# Designing an antibody Fv against LSm5

The target was the U6 snRNA-associated Sm-like protein LSm5 from Alveolata.

Target sequence: MASISAAPSYLPLALIDKCIGSRIWVIMKGDKEIVGTLRGFDDYVNMVMDDVREYTFTPQGKKITHLESILLNGNNITMLAASALGG

Starting Fv, with heavy (HC) and light (LC) chains each numbered sequentially: VH: QVQLVQSGAEVKKPGSSVKVSCKASGGTFSNYGVGWVRQAPGQGLEWVGSVDLIYGTTNYARKFQGRVTITADKSSNIAYMELTSLRFEDTAVYYCARAQAVIDISTGRPLFPPFEVWGQGTTVTVSS VL: QSALTQPPSASGSPGQSVTISCTGTYNDDGKNNLVSWYQQHAGKVPKLMIFERSAHGSGVPDRFSGSKSGNTASLTVSGLQAEDEADYYCSSFDINTYIHVFGGGTKLTVL

The two are predicted to dock like this:
């Protein structure tokens, strides 16, 4: 039974699939954000990303770390933004 | 890159309606949101309403509910805001703005929080 | 129905850091709304500076940053420069209702 107050069910994997090959901005649980090129992901939204900038937000300010490649655990991801999603 | 080009200034009488257009050039509205934000002379920004171009959902600020209609056409890349029963206090610059879609991973819902690209604004003056 | 409260003004000298607050970011359910910050120079159109904590958009210097703690979001401008003199607005987006609310704005003066 569909929720009356909610929008129709969304297909997050279909939207994320449009972002493969694009720079994406990943908002993590806690104090981290990740910007990098999405190379692939699995059904649990574990992501492989290249050319990564990791932003860590501390009381002393933000810290930027550069990484060539990462495997990002889907359990730690809250939100994702990409220009490729919008076009 | 993308530019939002709005229709020209309007002078309207109280009780009439205005329809402002917003065209995306060098880009698209498809899979984005389009919001309308107004600014009365000397005042701050005030959200009027938005439409998303993924599912076509509209949302309006409570004070405009019943007087505003926001529409968009994906194929022409034009969005519209129509405001009816105009009052003197509706005098303002009306901006369209394109909102970036943000995917909430836990629900799969597309959200449209930041207005990344703004039109030049359309001055609507309500005068008798 | 939520209102966002910003101080009406803020100031700092060149090279200093200035923080502008935006209170009221929780919705009625106690969930955090998503926060954006906009800069508007006199006579110009608004420009997105920050979505949540980071710059989102071309040309925004790294010296602009955002933070959130409890019911309050903050915009910090470090290394203050003359061109930072402008009005700054926060906005919230309710993830359930899709309603946007803008704060009243803060006029930032560079002394």
């Amino acid at each position: 039974m569909a929720s009356i107050s909610a929008a129709p069910s969304y297909l997050p994997l279909a939207l994320i699939d449009k972002c493969i090959g694009s720079r994406i901005w990943v908002i993590m649980k806690g104090d981290k954000e990740i910007v990098g090129t999405l190379r692939g992901f699995d059904d649990y939204v574990n992501m492989v990303m290249d050319d990564v900038r990791e932003y860590t937000f501390t009381p002393q300010g933000k810290k930027i770390t550069h990484l060539e490649s990462i495997l990002l655990n889907g359990n730690n991801i809250t939100m994702l933004a990409a220009s490729a999603l919008g076009g | 890159q993308v530019q939002l080009v709005q229709s020209g200034a309007e002078v309207k009488k109280p009780g009439s309606s205005v329809k402002v257009s917003c065209k995306a050039s060098g880009g698209t509205f498809s899979n984005y949101g389009v919001g309308w934000v107004r600014q009365a002379p000397g005042q701050g920004l005030e959200w009027v309403g938005s439409v998303d171009l993924i599912y076509g959902t509209t949302n309006y600020a409570r004070k405009f509910q019943g007087r505003v209609t926001i529409t968009a056409d994906k194929s022409s890349n034009i969005a519209y805001m129509e405001l009816t029963s105009l009052r003197f206090e509706d005098t303002a610059v009306y901006y369209c703005a394109r909102a970036q879609a943000v995917i909430d991973i836990s629900t799969g819902r597309p959200l449209f929080p930041p207005f990344e690209v703004w039109g030049q604004g359309t001055t609507v003056t309500v005068s008798s | 129905q939520s209102a966002l409260t910003q101080p009406p003004s803020a100031s700092g000298s060149p090279g200093q850091s200035v923080t502008i607050s935006c209170t009221g970011t929780y919705n009625d359910d106690g969930k955090n709304n998503l926060v954006s910050w906009y800069q508007q120079h006199a006579g110009k159109v608004p420009k997105l500076m920050i979505f949540e904590r980071s710059a989102h958009g071309s040309g925004v210097p790294d010296r602009f940053s955002g933070s959130k703690s409890g019911n309050t979001a903050s915009l910090t401008v470090s290394g203050l420069q003359a061109e930072d003199e402008a009005d700054y607005y926060c906005s919230s987006f309710d993830i359930n209702t899709y309603i946007h609310v803008f704060g009243g704005g803060t006029k930032l003066t560079v002394l």

All structures and binding effects described here were predicted by computation, and none was measured.

## 1. HC G108M, HC P110L and LC R53K

With HC G108M and P110L in CDR-H3 and LC R53K in CDR-L2, predicted affinity increased over the starting design. HC G108 had only grazed the target and P110 had made no lasting contact, whereas HC M108 packed against target P12 and L13, and HC L110 against target L15. LC K53 still lay against target F57 and added a salt bridge to target D31. Covering the nonpolar helix may have helped, but no replacement could be credited alone. This became the best design so far.

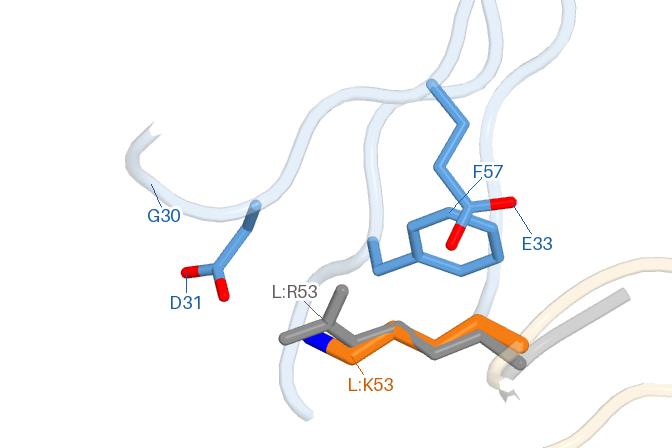
LC R53K near target D31, E33 and F57, with the old side chain gray, the new one orange and target residues blue. Each close-up shows one of several predicted models, with close polar atoms joined by dashes; the text goes by what most predictions agree on, which may be fewer bonds.

## 2. HC D104P and LC K53R

HC D104P with LC K53R gave a poorer predicted binder than design 1. LC R53 formed salt bridges with both target D31 and E33, but HC P104 nearly lost the aspartate's packing against target M79. Proline may also have strained CDR-H3 between HC I103 and I105, whose backbones hydrogen-bonded to target L80 and T78. Neither replacement was kept.

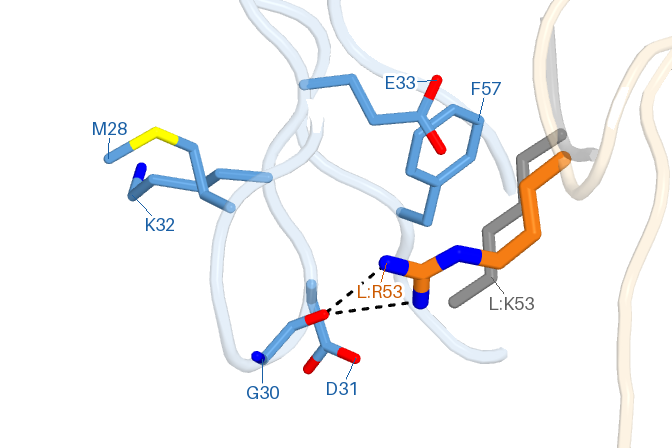
LC K53R near target G30, D31, E33 and F57.

## 3. LC L34I and LC F51Y

LC L34I in CDR-L1 and LC F51Y in the framework were together predicted to be damaging. LC I34 packed on target M79 as leucine had, while LC Y51 moved from target W25 to I27. Losing the aromatic pairing or adding a β-branch may have mattered, but the contacts did not settle this. Design 1 stood.

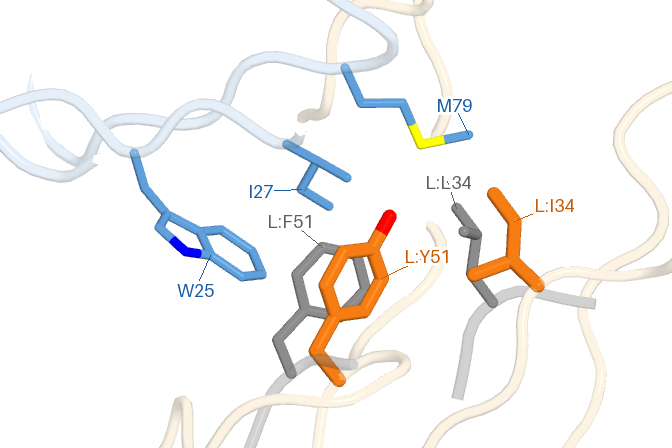
LC F51Y and L34I near target W25, I27 and M79.

## 4. HC N31D and LC S54G

After HC N31D in CDR-H1 and LC S54G in CDR-L2, predicted affinity increased. HC N31 had hydrogen-bonded to the backbone of target L85; the aspartate instead packed on target L15 and formed a salt bridge with target K18. LC G54 gave up the serine's hydrogen bond to target E33. The new charge pair plausibly contributed, although it was not tested separately. Both replacements entered the best design so far.

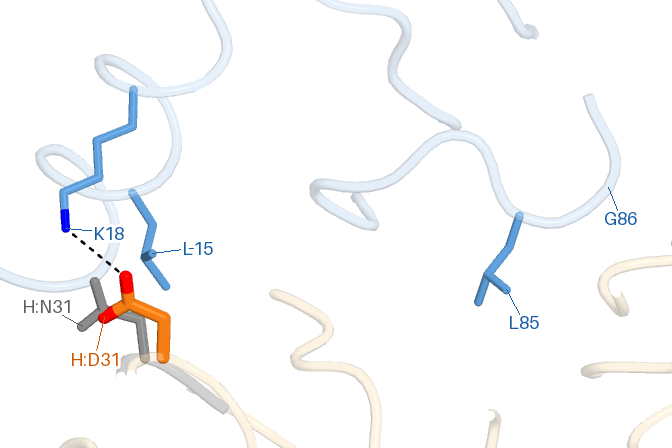
HC N31D near target L15, K18, L85 and G86.

## 5. HC D31W and LC L34E

Combining HC D31W and LC L34E produced a far poorer predicted binder than design 4. HC W31 left target L15 and K18 for G21, and LC E34 lost target M79, a nonpolar partner ill suited to a carboxylate. The pose shifted, separating HC I103 from target P12 and I16, and HC I105 from target I77. The pair was discarded.

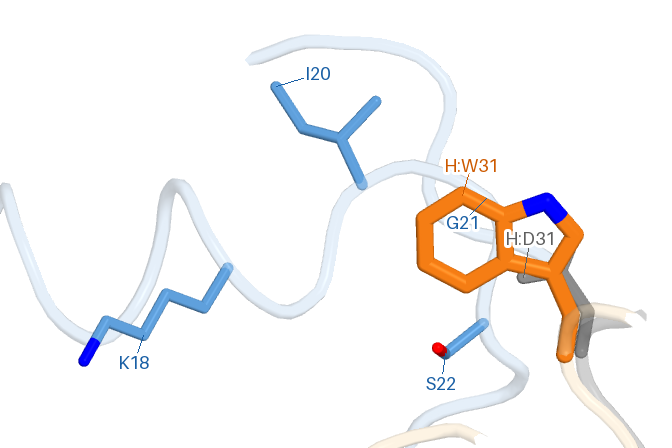
HC D31W near target K18 and G21, with the old binder laid onto the new pose.

## 6. HC Y55R and HC L110S

HC Y55R in CDR-H2 and HC L110S in CDR-H3 decreased predicted affinity. The original residues had packed against target L11 and P12, respectively; neither new one held a stable contact, and the Fv adopted a different pose. Charged and small polar side chains probably suited this hydrophobic patch poorly. Design 4 was retained.

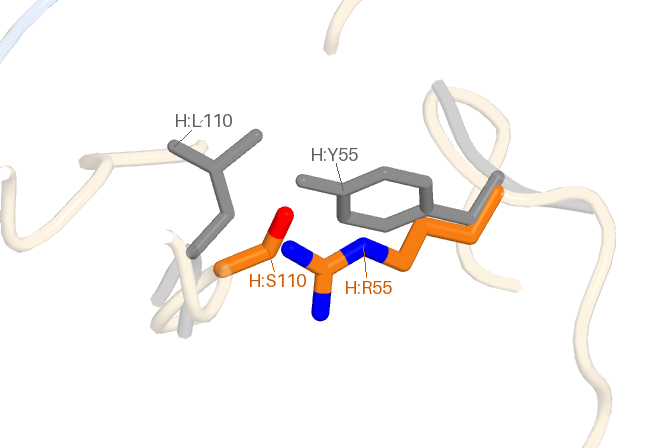
HC Y55R and L110S, with the old binder laid onto the new pose and no target residue close enough to be drawn.

## 7. HC Y55F and LC L34H

The design carrying HC Y55F and LC L34H was a poorer predicted binder and was set aside. HC F55 still packed on target L11, and LC H34 on target M79. Nearby, HC L110 moved from target P12 to L11, and LC F51 from target W25 to M79. Histidine may have been too polar for its site, but the contacts gave no clear explanation.

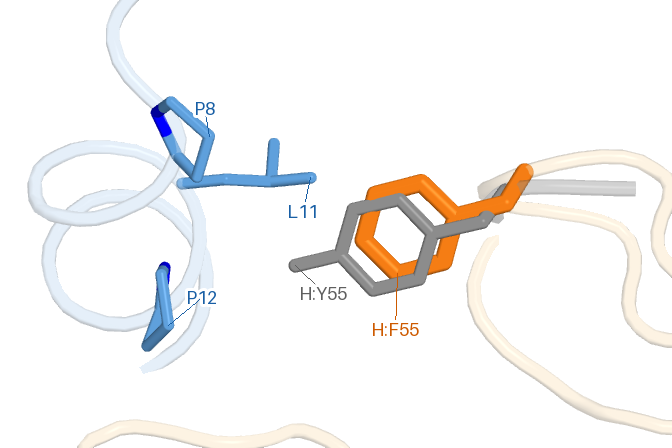
HC Y55F near target P8, L11 and P12.

## 8. HC D31Q, HC D104E and HC L111Y

HC D31Q, D104E and L111Y were jointly predicted to be tolerated, with little change in affinity. HC Q31 packed against target L15 and K18 without the salt bridge. In CDR-H3, the larger E104 and Y111 packed on target M79, which their predecessors had only brushed. Either this packing offset the lost charge pair, or neither mattered much. Design 4 remained the best design so far.

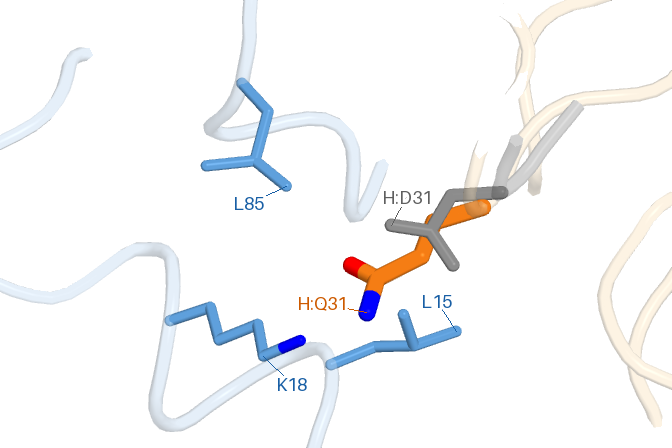
HC D31Q near target L15, K18 and L85.

## 9. HC M108G and LC K53R

Reverting two positions through HC M108G and LC K53R left predicted affinity about the same. HC G108 lost the packing against target P12 and L13, while LC R53 added a salt bridge to target E33. Methionine therefore appeared dispensable in this setting. The reversions were not carried forward.

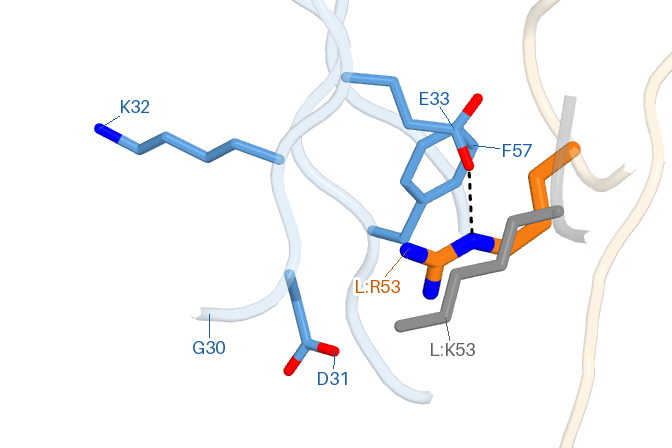
LC K53R near target D31, E33 and F57.

## 10. HC L110N and HC E116F

With HC L110N and E116F, both in CDR-H3, predicted affinity decreased sharply. HC N110 only skimmed the helix where leucine had packed on target P12, and HC F116 contacted target L85 as glutamate had. The result again suggested a need for a hydrophobic residue at HC 110, though it was unclear why the drop was so large. Both were dropped.

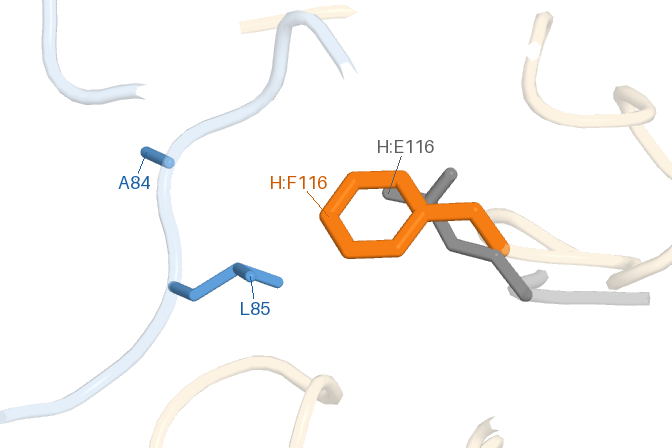
HC E116F near target A84 and L85.

## 11. HC M108L, LC K53R and LC G54S

HC M108L, LC K53R and LC G54S gave a comparable predicted binder, so design 4 stayed. HC L108 made only marginal contact with target P12, and LC R53 exchanged target D31 for E33 as its salt-bridge partner. LC S54 hydrogen-bonded to target W25 and E33, perhaps compensating for the reduced helix packing.

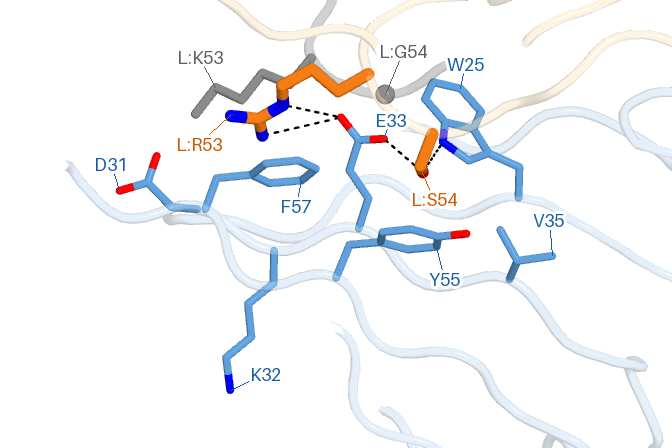
LC K53R and G54S near target W25, D31, E33, Y55 and F57.

## 12. HC Q100W, HC M108I and LC H56Q

The replacements HC Q100W, HC M108I and LC H56Q were predicted to be damaging as a set. HC W100 moved from target L85 to A81 and S83, and HC I108 traded target L13 for S9. In CDR-L2, histidine had packed on target W25 and hydrogen-bonded to W25 and E33; glutamine bonded only to target Y55. LC F51 also left target W25, so uncovering that ring may have been costly. None was kept.

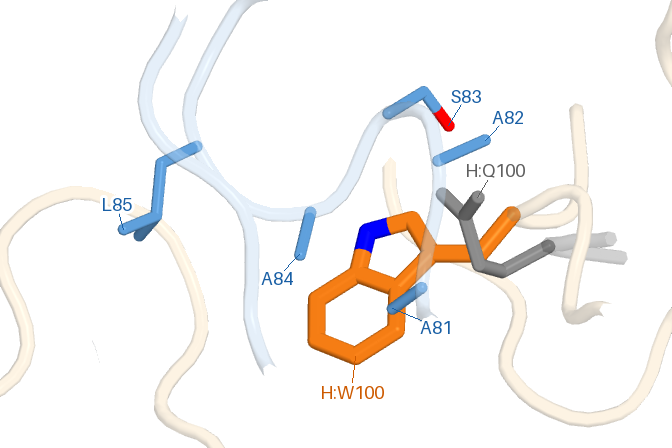
HC Q100W near target A81, S83 and L85.

## 13. LC K53R and LC G54S

LC K53R and G54S, with the heavy chain untouched, were predicted to be roughly neutral. Arginine added a salt bridge and serine a hydrogen bond, both to target E33. Such polar contacts may barely repay the cost of displacing water. Design 4 remained the best design so far.

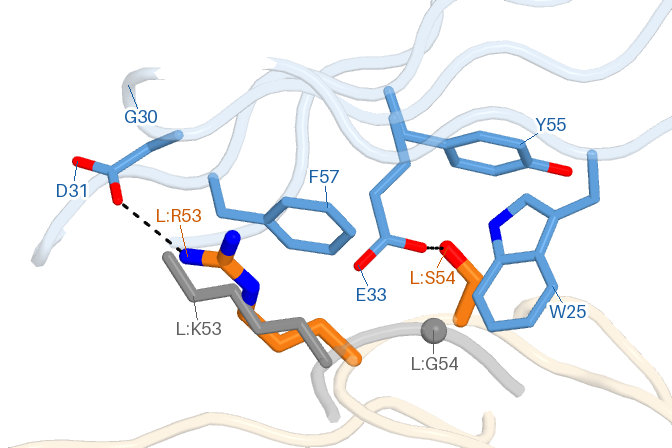
LC K53R and G54S near target D31, E33 and F57.

## 14. HC Y55R and HC V102N

When HC Y55R was paired with HC V102N in CDR-H3, predicted affinity decreased greatly. Tyrosine had packed on target L11 and valine on target M79. The new complex could not be modelled with confidence, so its contacts were unknown, but making two hydrophobic anchors polar was a plausible cause. Both were discarded.

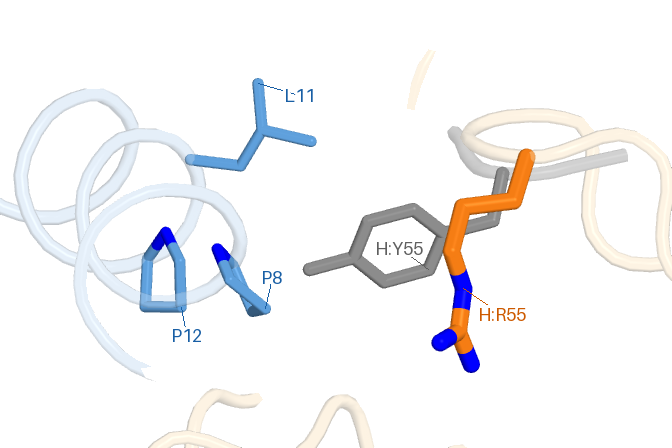
HC Y55R near target P8, L11 and P12, with the variant laid onto the earlier design's pose.

## 15. HC S106D and LC A55P

HC S106D in CDR-H3 and LC A55P in CDR-L2 were together predicted to be advantageous. HC D106, like the serine, stayed at the fringe of the interface near target T78. LC A55 had only grazed target K62, whereas proline packed against target W25 and Y55. LC K53 gained a backbone hydrogen bond to target E33, although LC F51 left target W25. Proline's fit against two aromatic rings was the likelier, unproven, source of the gain. Both were kept.

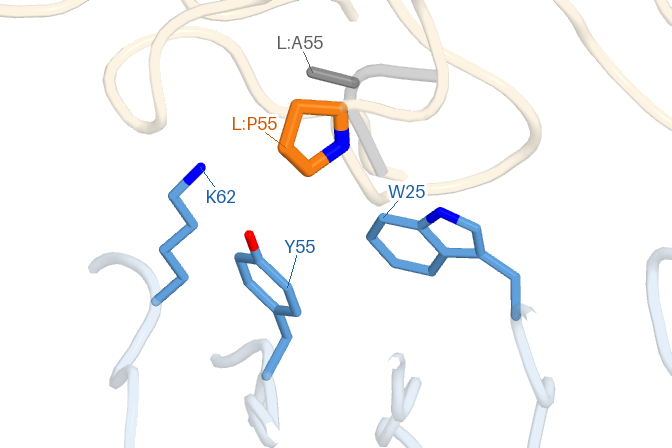
LC A55P near target W25, Y55 and K62.

## The resulting design and the target's preferences

Design 15 was the best overall, a far better predicted binder than the starting Fv, with a confidently modelled interface. It carried HC N31D, S106D, G108M and P110L, and LC R53K, S54G and A55P.

Final sequence: VH: QVQLVQSGAEVKKPGSSVKVSCKASGGTFSDYGVGWVRQAPGQGLEWVGSVDLIYGTTNYARKFQGRVTITADKSSNIAYMELTSLRFEDTAVYYCARAQAVIDIDTMRLLFPPFEVWGQGTTVTVSS VL: QSALTQPPSASGSPGQSVTISCTGTYNDDGKNNLVSWYQQHAGKVPKLMIFEKGPHGSGVPDRFSGSKSGNTASLTVSGLQAEDEADYYCSSFDINTYIHVFGGGTKLTVL

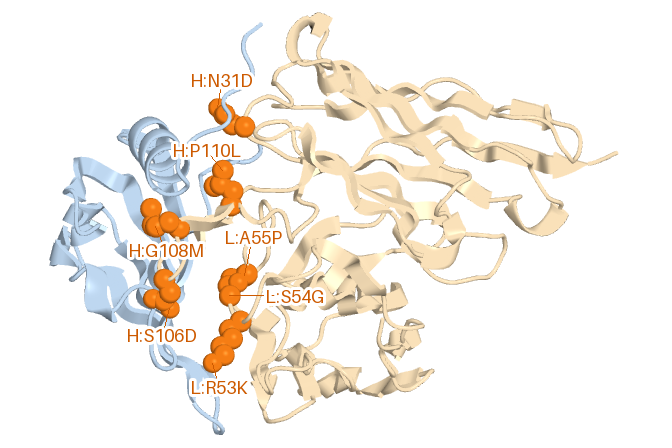
The final complex, with the target pale blue, the binder pale orange and side chains that differ from the start as orange spheres.

The predictions favored a CDR-H3 whose backbone paired with target T78, L80 and A82, presenting aliphatic side chains at HC 102, 103 and 105; the last two were never varied. They also favored nonpolar cover of the target helix, with HC Y55 on target L11 and HC L110 on target P12, while HC 108 was more permissive. HC D31 complemented target K18, though glutamine was tolerated alongside other changes.

On the light chain, the predictions favored L34 against target M79, lysine or arginine at LC 53 near target D31 and E33, and LC P55 and H56 against target W25. Extra polar bonds to target E33 brought no evident gain.

Because replacements were always combined, the cautions were inferences: the predictions argued against charged or small polar residues at HC 55, 102 and 110, any of the alternatives tried at LC 34, proline at HC 104, and tryptophan at HC 31 or 100.